The starting design is a 77-residue minibinder that lays three strands across its target, an NTF2 fold domain-containing protein from Mucilaginibacter. Every structure and every effect on binding described here is computed, and none has been measured.

Target sequence: MPANEVKAYVTAGLNGQKQYPRKYPVSPIKITDEKSFVKAAEAALFPVYGEKKIKAERPYTVGNADCYWLMTGHLWSDLGGVFYIMINAKTGQVIYLTHGK

Starting design: QTLEERIERILLKSFNVLDFYVVETGDAPRFFVYYEDEDGEERDFNLVARRVGDGGRPLEDLSEDELEARIRRALEQ

Predicted starting complex, target first:
């Protein structure tokens, strides 16, 4: 993911938390690289949206800036919704998650 | 007028949008949309618009009415 897109996606996650301050879980999975982040992100998304739905939006796009890790799904159509999640890897706190219905 | 600007106008005109934030990518702008449903519940939606449309017809070639209908369908799903 290009650096300017990562910055914009981090801003989107922070804006989403500010707009809808929901109580999100803390990941028990320690995030140290992309692989561990994907495991943590899936573990947070699956209970909310369903494993089958999230896996259907592979291949995932992953971005990282500082402690923020974010992931979003692939849209297989031309207009629609896919998941987005951002986690603070320093604390494990899910910052924001959403999906298109 | 860009595809992104057309979608923004439709969202503001035809939907009860409280706010939105756009991430521009090379091929697919993404809209983080915050809206209020008819029961007054705050909802959010992640809308992606790929410039290359399925069936070979680009989204930017759709009329405003066609584009609005596509967005409404996406929000209902």
């Amino acid at each position: 993911m290009p650096a300017n897109e990562v910055k914009a996606y981090v801003t989107a996650g922070l804006n989403g938390q500010k707009q809808y301050p929901r109580k999100y879980p803390v990941s028990p999975i320690k995030i140290t690289d992309e692989k561990s982040f994907v495991k943590a992100a899936e573990a947070a998304l699956f209970p909310v949206y369903g494993e089958k739905k999230i896996k259907a939006e592979r291949p995932y796009t992953v971005g990282n800036a500082d402690c923020y890790w974010l992931m979003t799904g692939h849209l297989w159509s031309d207009l629609g919704g896919v998941f987005y999640i951002m986690i603070n890897a320093k604390t494990g706190q899910v910052i924001y998650l959403t999906h298109g219905k | 007028q860009t595809l992104e600007e057309r979608i923004e106008r439709i969202l503001l005109k035809s939907f009860n949008v409280l706010d939105f934030y756009v991430v521009e990518t090379g091929d697919a702008p993404r809209f983080f949309v915050y809206y209020e449903d008819e029961d007054g519940e705050e909802r959010d939606f992640n809308l992606v618009a790929r410039r290359v449309g399925d069936g070979g017809r680009p989204l930017e070639d759709l009329s405003e009415d066609e584009l609005e209908a596509r967005i409404r369908r996406a929000l209902e799903q």

The binder's first strand rests on the target helix bearing Ala8, Tyr9 and Ala12. Its second strand spans that helix and the target's sheet. Its third runs from target Tyr20 and Arg22, past the target's C-terminus, to the loop around target Leu79 and Gly80.

What happens when p.Arg30Pro, p.Arg43Ala and p.Ala49Leu are made together? Computed binding goes down. In the second strand, binder Arg30 hydrogen-bonds to target Tyr9 and Thr72, whereas proline only rests against Tyr9 and generally suits strands poorly. Binder position 43 loses its backbone hydrogen bond to target Tyr20, while the new Leu49 meets target Leu79. No single replacement can be blamed, and the starting design stays.

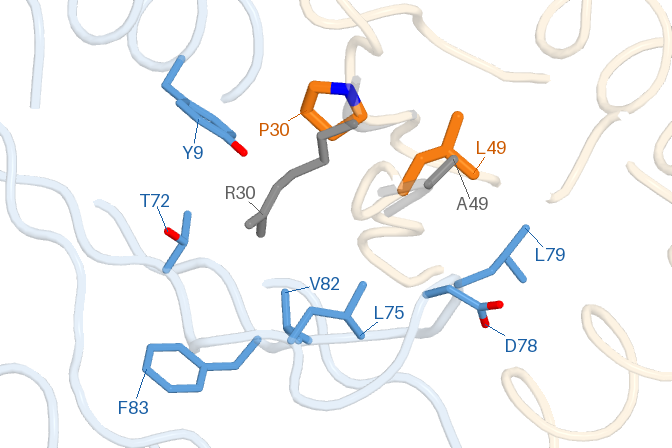
Replacements p.Arg30Pro and p.Ala49Leu near target Tyr9, Thr72 and Leu79, with old side chains gray, new ones orange and target residues blue. Here and below, any dashes link polar atoms that lie close in one sampled model; the text counts only contacts that most of the models share.

How does p.Asp44Asn, in the third strand, fare? It gives a predicted loss. Binder Asp44 forms a salt bridge with target Arg22 and hydrogen bonds with target Tyr96 and Thr98. Asparagine keeps those hydrogen bonds but loses the bridge, which suggests that the charge matters. The binder's backbone bonds to target Tyr20 also disappear.

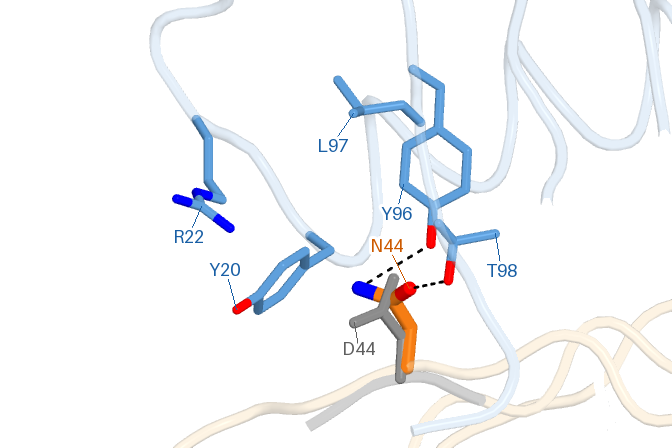
Replacement p.Asp44Asn beside target Tyr20, Arg22, Tyr96 and Thr98.

What do p.Tyr35Pro, p.Phe45Trp and p.Val48Phe do in combination? The predicted loss is large. Beforehand, binder Phe45 lies against target Gly100 and Lys101, and the backbones of binder Tyr35 and Val48 bond to target Tyr20 and Gly80, respectively. The mutant cannot be placed reliably on the target, so its contacts are unknown. A strand distorted by proline or crowding by the larger rings could be responsible.

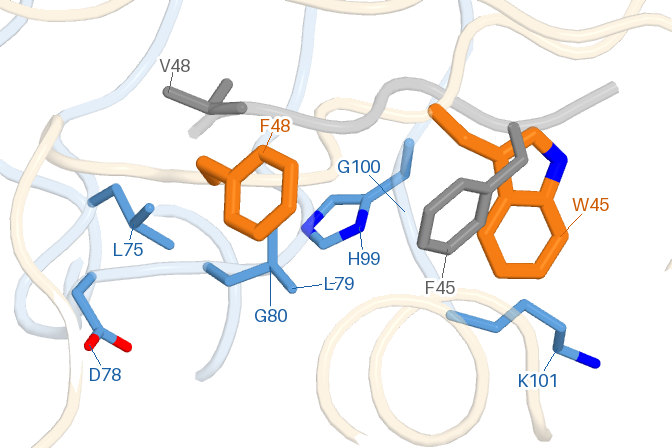
Replacements p.Phe45Trp and p.Val48Phe, laid onto the earlier design's pose, near target Leu75, Gly80, Gly100 and Lys101.

What follows from p.Asp19Ala, in the first strand? Computed binding goes up sharply. Binder Asp19 hardly reaches target Gln19, whereas alanine settles against it. Elsewhere, binder Phe15 meets target Lys101, binder Tyr21 bonds to the backbone of target Ala8, and the backbone of binder Glu42 bonds to target Tyr20. Removing a charge with no evident partner may let the sheet seat better. This mutant becomes the best design so far.

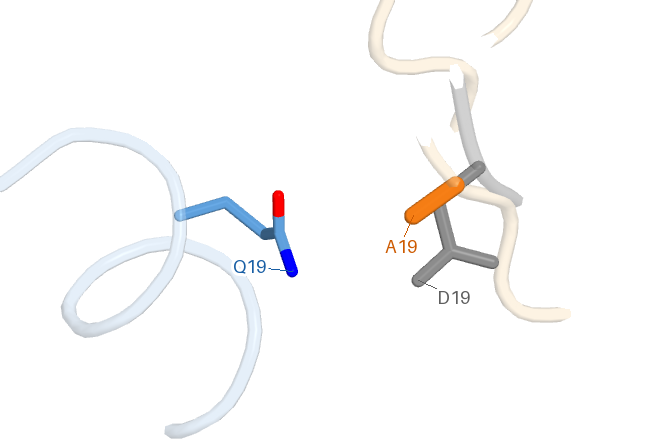
Replacement p.Asp19Ala next to target Gln19.

What is the effect of p.Gln77Arg, at the binder's C-terminus? Predicted binding is about unchanged. The glutamine only grazes target Lys101 and the arginine finds no lasting partner, so this position seems to contribute little. The replacement is not kept.

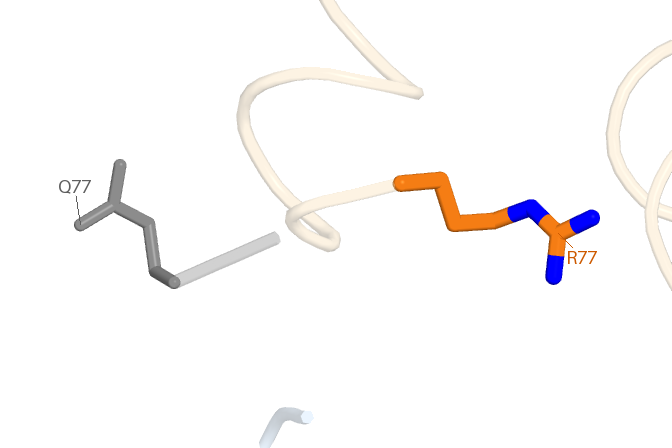
Replacement p.Gln77Arg, with the old binder laid onto the new pose and no target residue near enough to draw.

How does the design respond to p.Tyr34Asp, in the second strand? The result is a predicted loss. The ring of binder Tyr34 covers target Gly16 and Gln19, and the shorter aspartate trades that packing for a hydrogen bond to target Tyr96. Binder Arg30 also rearranges, gaining bonds to the target backbone but no longer packing against target Thr72. In this setting, the new polar contacts apparently do not make up for what is lost.

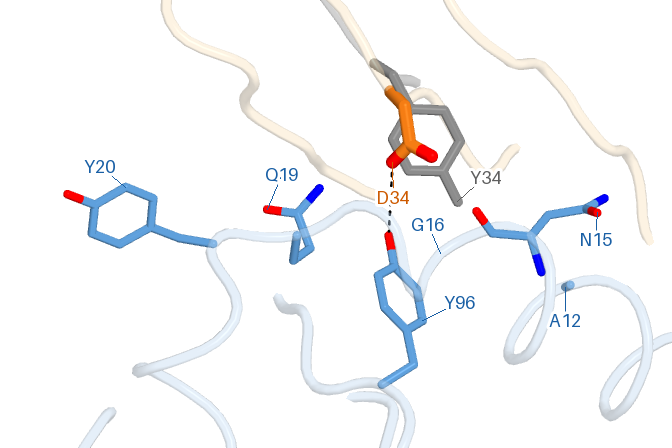
Replacement p.Tyr34Asp among target Gly16, Gln19, Tyr20 and Tyr96.

Where do p.Leu47Phe, p.Asp54Leu and p.Glu60Lys lead? Computed binding stays about level, and none is carried forward. In the third strand, binder Phe47 keeps leucine's contact with target Leu79 but not with Gly80. In the binder's loop, Leu54 reaches target Ser77 and makes a backbone bond to target Asp78, while position 60 has no stable contact either way. Packing lost at target Lys101 may offset the additions.

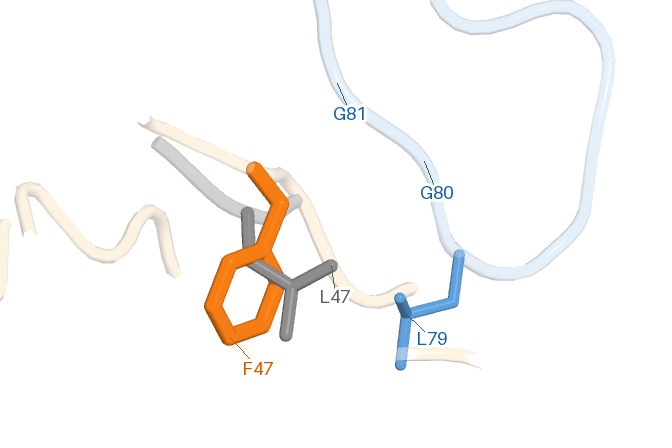
Replacement p.Leu47Phe beside target Leu79, Gly80 and Gly81.

What comes of p.Tyr21Asn, p.Thr25Val and p.Gly26Lys? There is little predicted change, so the best design so far stands. Binder position 21 gives up packing against target Thr11 and Ala12, along with its bond to Ala8, and instead hydrogen-bonds to target Asn15. In the following binder loop, Val25 adds contact with target Tyr9 and Lys26 engages target Glu5. Gains and losses along the helix may cancel.

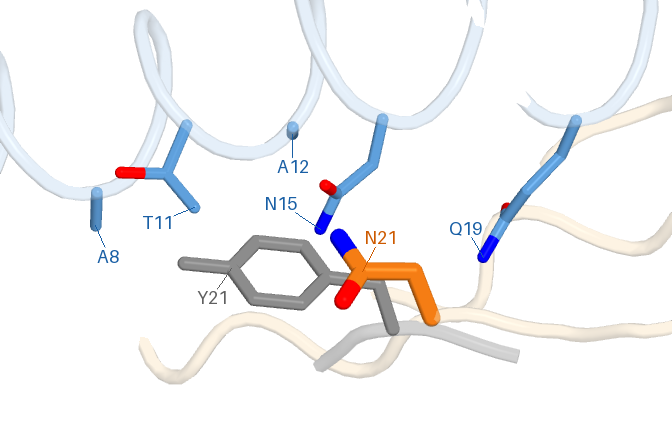
Replacement p.Tyr21Asn facing target Ala8, Thr11, Ala12 and Asn15.

How does a mutant with p.Phe45Asn, p.Asn46Glu and p.Ala74His compare? Computed binding goes down steeply. Binder Asn45 offers a hydrogen bond where a ring had covered target Gly100 and Lys101. Binder Glu46 still bonds to the backbone of target Val82 but loses asparagine's bonds to target His99. In the binder's second helix, position 74 shifts from target Leu79 to Gly80, Gly100 and Lys101. A poorer fit at the target's C-terminus is plausible, though the three effects cannot be separated.

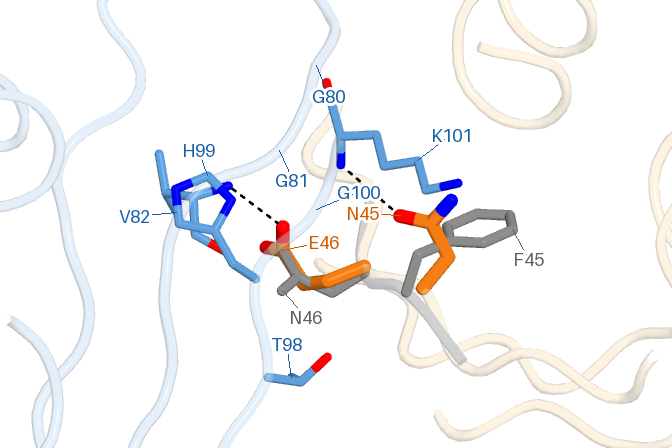
Replacements p.Asn46Glu and p.Phe45Asn near target Val82, His99, Gly100 and Lys101.

What about p.Asn46Tyr, p.Leu59Tyr and p.Leu75Glu? Together they bring a large predicted loss. Binder Tyr46 reaches target Tyr9, Thr72 and Tyr84, but lacks asparagine's side-chain bonds to the backbone of target Val82 and His99. Binder Glu75 swaps packing against target Lys101 for a backbone bond, while binder Tyr59 stays on target Asp78 and Leu79. The added contacts may be poor substitutes for the ones they displace.

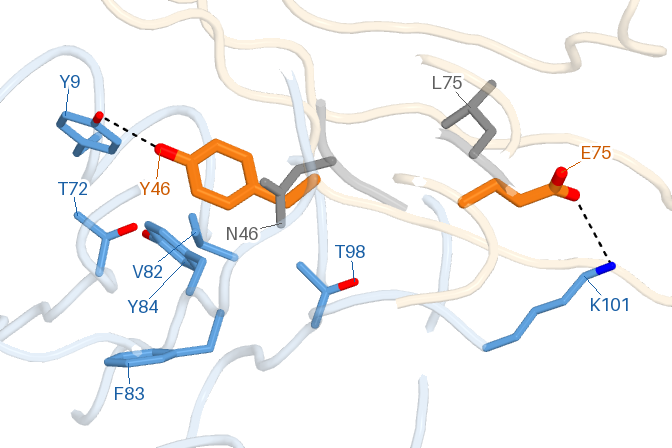
Replacements p.Asn46Tyr and p.Leu75Glu with target Tyr9, Thr72, Val82, Tyr84 and Lys101.

What does p.Asp44Gln do? Computed binding falls a long way. Binder Gln44 still touches target Tyr20 and bonds to target Tyr96, but both the salt bridge to target Arg22 and the bond to target Thr98 vanish. Each neutral amide tried here loses the bridge, and glutamine's extra length may further disturb the fit.

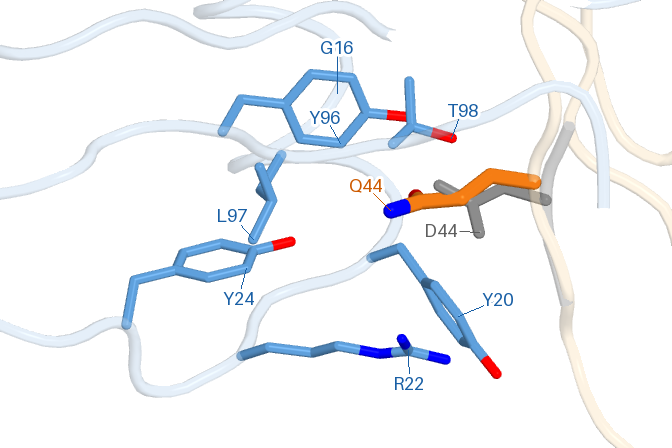
Replacement p.Asp44Gln among target Tyr20, Arg22, Tyr96 and Thr98.

How does p.Phe32Tyr, in the second strand, turn out? It produces a predicted loss. Binder Phe32 sits among target Tyr9, Ala12, Tyr84 and Thr98. Tyrosine loses the Tyr9 contact, and binder Asn46 loses its side-chain bond to target His99. This largely nonpolar patch probably accommodates an added hydroxyl poorly.

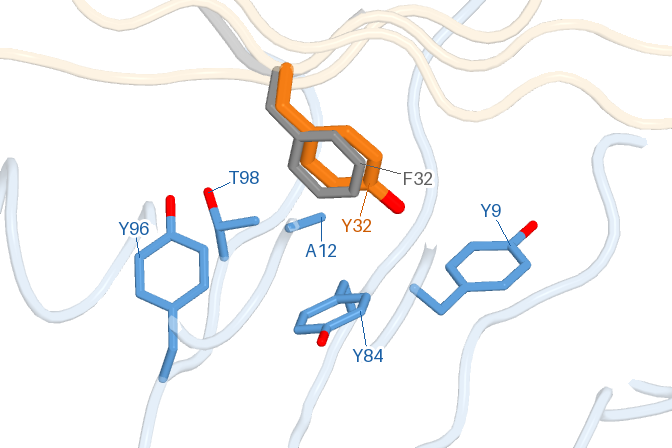
Replacement p.Phe32Tyr surrounded by target Tyr9, Ala12, Tyr84, Tyr96 and Thr98.

What results from p.Phe15Leu, p.Tyr21Lys and p.Leu47Ile? A large predicted loss follows. In a binder loop, Leu15 no longer holds target Lys101 as phenylalanine does. Binder Lys21 retains only target Ala12 from tyrosine's partners, while binder Ile47 preserves the contacts with target Leu79 and Gly80. The missing rings or the new charge could matter, but none is tested alone here.

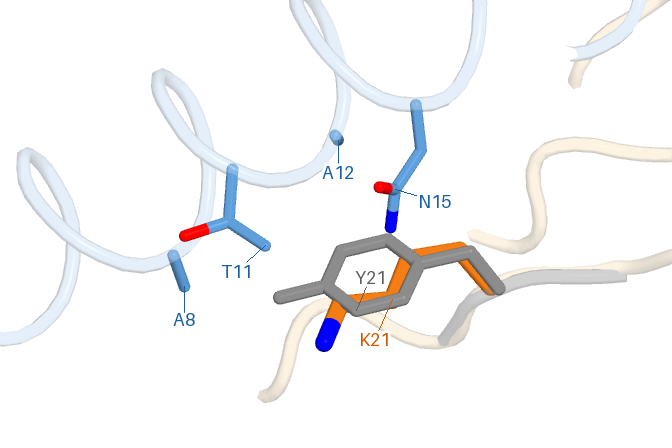
Replacement p.Tyr21Lys opposite target Ala8, Thr11, Ala12 and Asn15.

And what of p.Tyr21Phe by itself? Computed binding holds roughly steady, and tyrosine is retained. Binder Phe21 still lies against target Thr11 and Ala12 but cannot bond to the backbone of target Ala8. That hydrogen bond therefore appears dispensable.

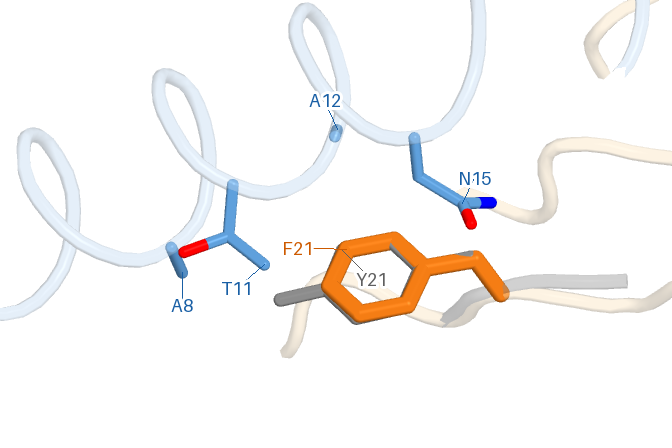
Replacement p.Tyr21Phe alongside target Ala8, Thr11, Ala12 and Asn15.

What happens with p.Arg30Phe, p.Tyr34Asp and p.Asp54Leu together? They give a predicted gain, and this mutant becomes the best design so far. Binder Phe30 gives up arginine's hydrogen bonds and nestles against target Tyr9, Thr72 and Val82. Binder Asp34 touches target Gln19, and binder Leu54 again engages target Ser77 and Asp78. Since p.Tyr34Asp alone gives a predicted loss and p.Asp54Leu belongs to a neutral mutant, the new ring is a tempting explanation. No mutant isolates it, however, so the credit belongs to the combination.

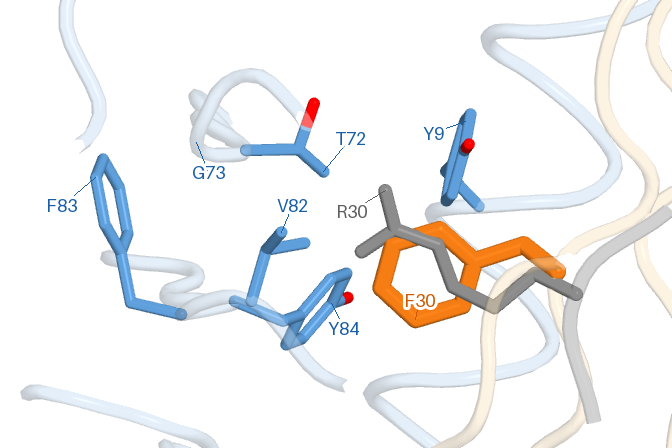
Replacement p.Arg30Phe near target Tyr9, Thr72, Val82 and Tyr84.

How does p.Leu47His, in the third strand, fare? Predicted binding is much the same, and leucine stays. Binder His47 keeps contact with target Leu79 and lets go of Gly80, as phenylalanine does here. The position seems to tolerate some variety.

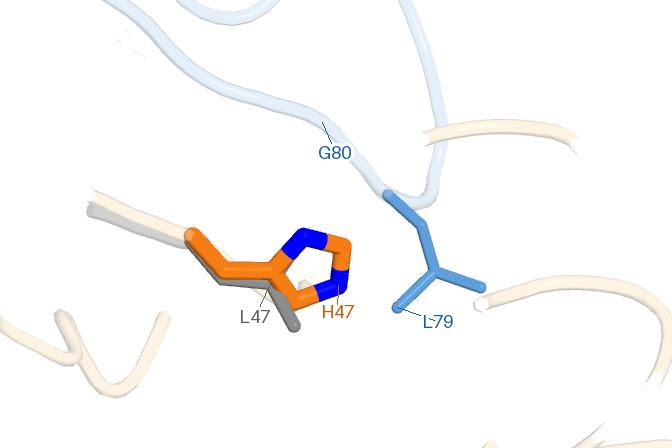
Replacement p.Leu47His beside target Leu79 and Gly80.

The best design overall carries p.Asp19Ala, p.Arg30Phe, p.Tyr34Asp and p.Asp54Leu. It shows a large predicted gain over the start, and its interface is modelled with confidence.

Final design: QTLEERIERILLKSFNVLAFYVVETGDAPFFFVDYEDEDGEERDFNLVARRVGLGGRPLEDLSEDELEARIRRALEQ

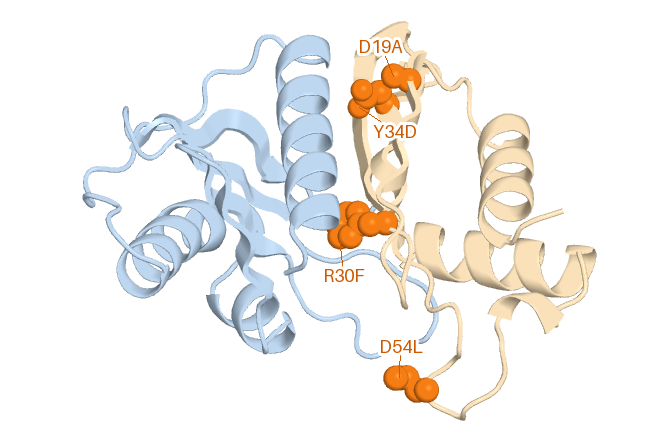
The whole final complex, with the target pale blue, the binder pale orange and side chains that differ from the start as orange spheres.

The predictions favor a binder whose strands combine nonpolar packing with a few well-placed polar groups. Binder position 44 wants aspartate, facing target Arg22 and Tyr96, and position 32 wants phenylalanine, against target Tyr9, Ala12 and Tyr84. Alanine is strongly preferred to aspartate at binder position 19, although its contact with target Gln19 does not persist in the final design and may not explain the preference.

Evidence from combined replacements is less certain. It favors binder Phe30 against target Tyr9, Thr72 and Val82, accompanied by binder Asp34 and Leu54. It also supports keeping binder Asn46 for its bonds to the target backbone, and binder Phe15, Phe45 and Leu75 as nonpolar partners for target Lys101. Binder position 21 accepts either tyrosine or phenylalanine, and positions 47 and 77 allow some latitude. In the binder, the predictions argue against a neutral amide at 44, a hydroxyl on the ring at 32 and aspartate at 34 on its own, and more tentatively against proline in the second strand or bulkier side chains at 45, 46 and 48.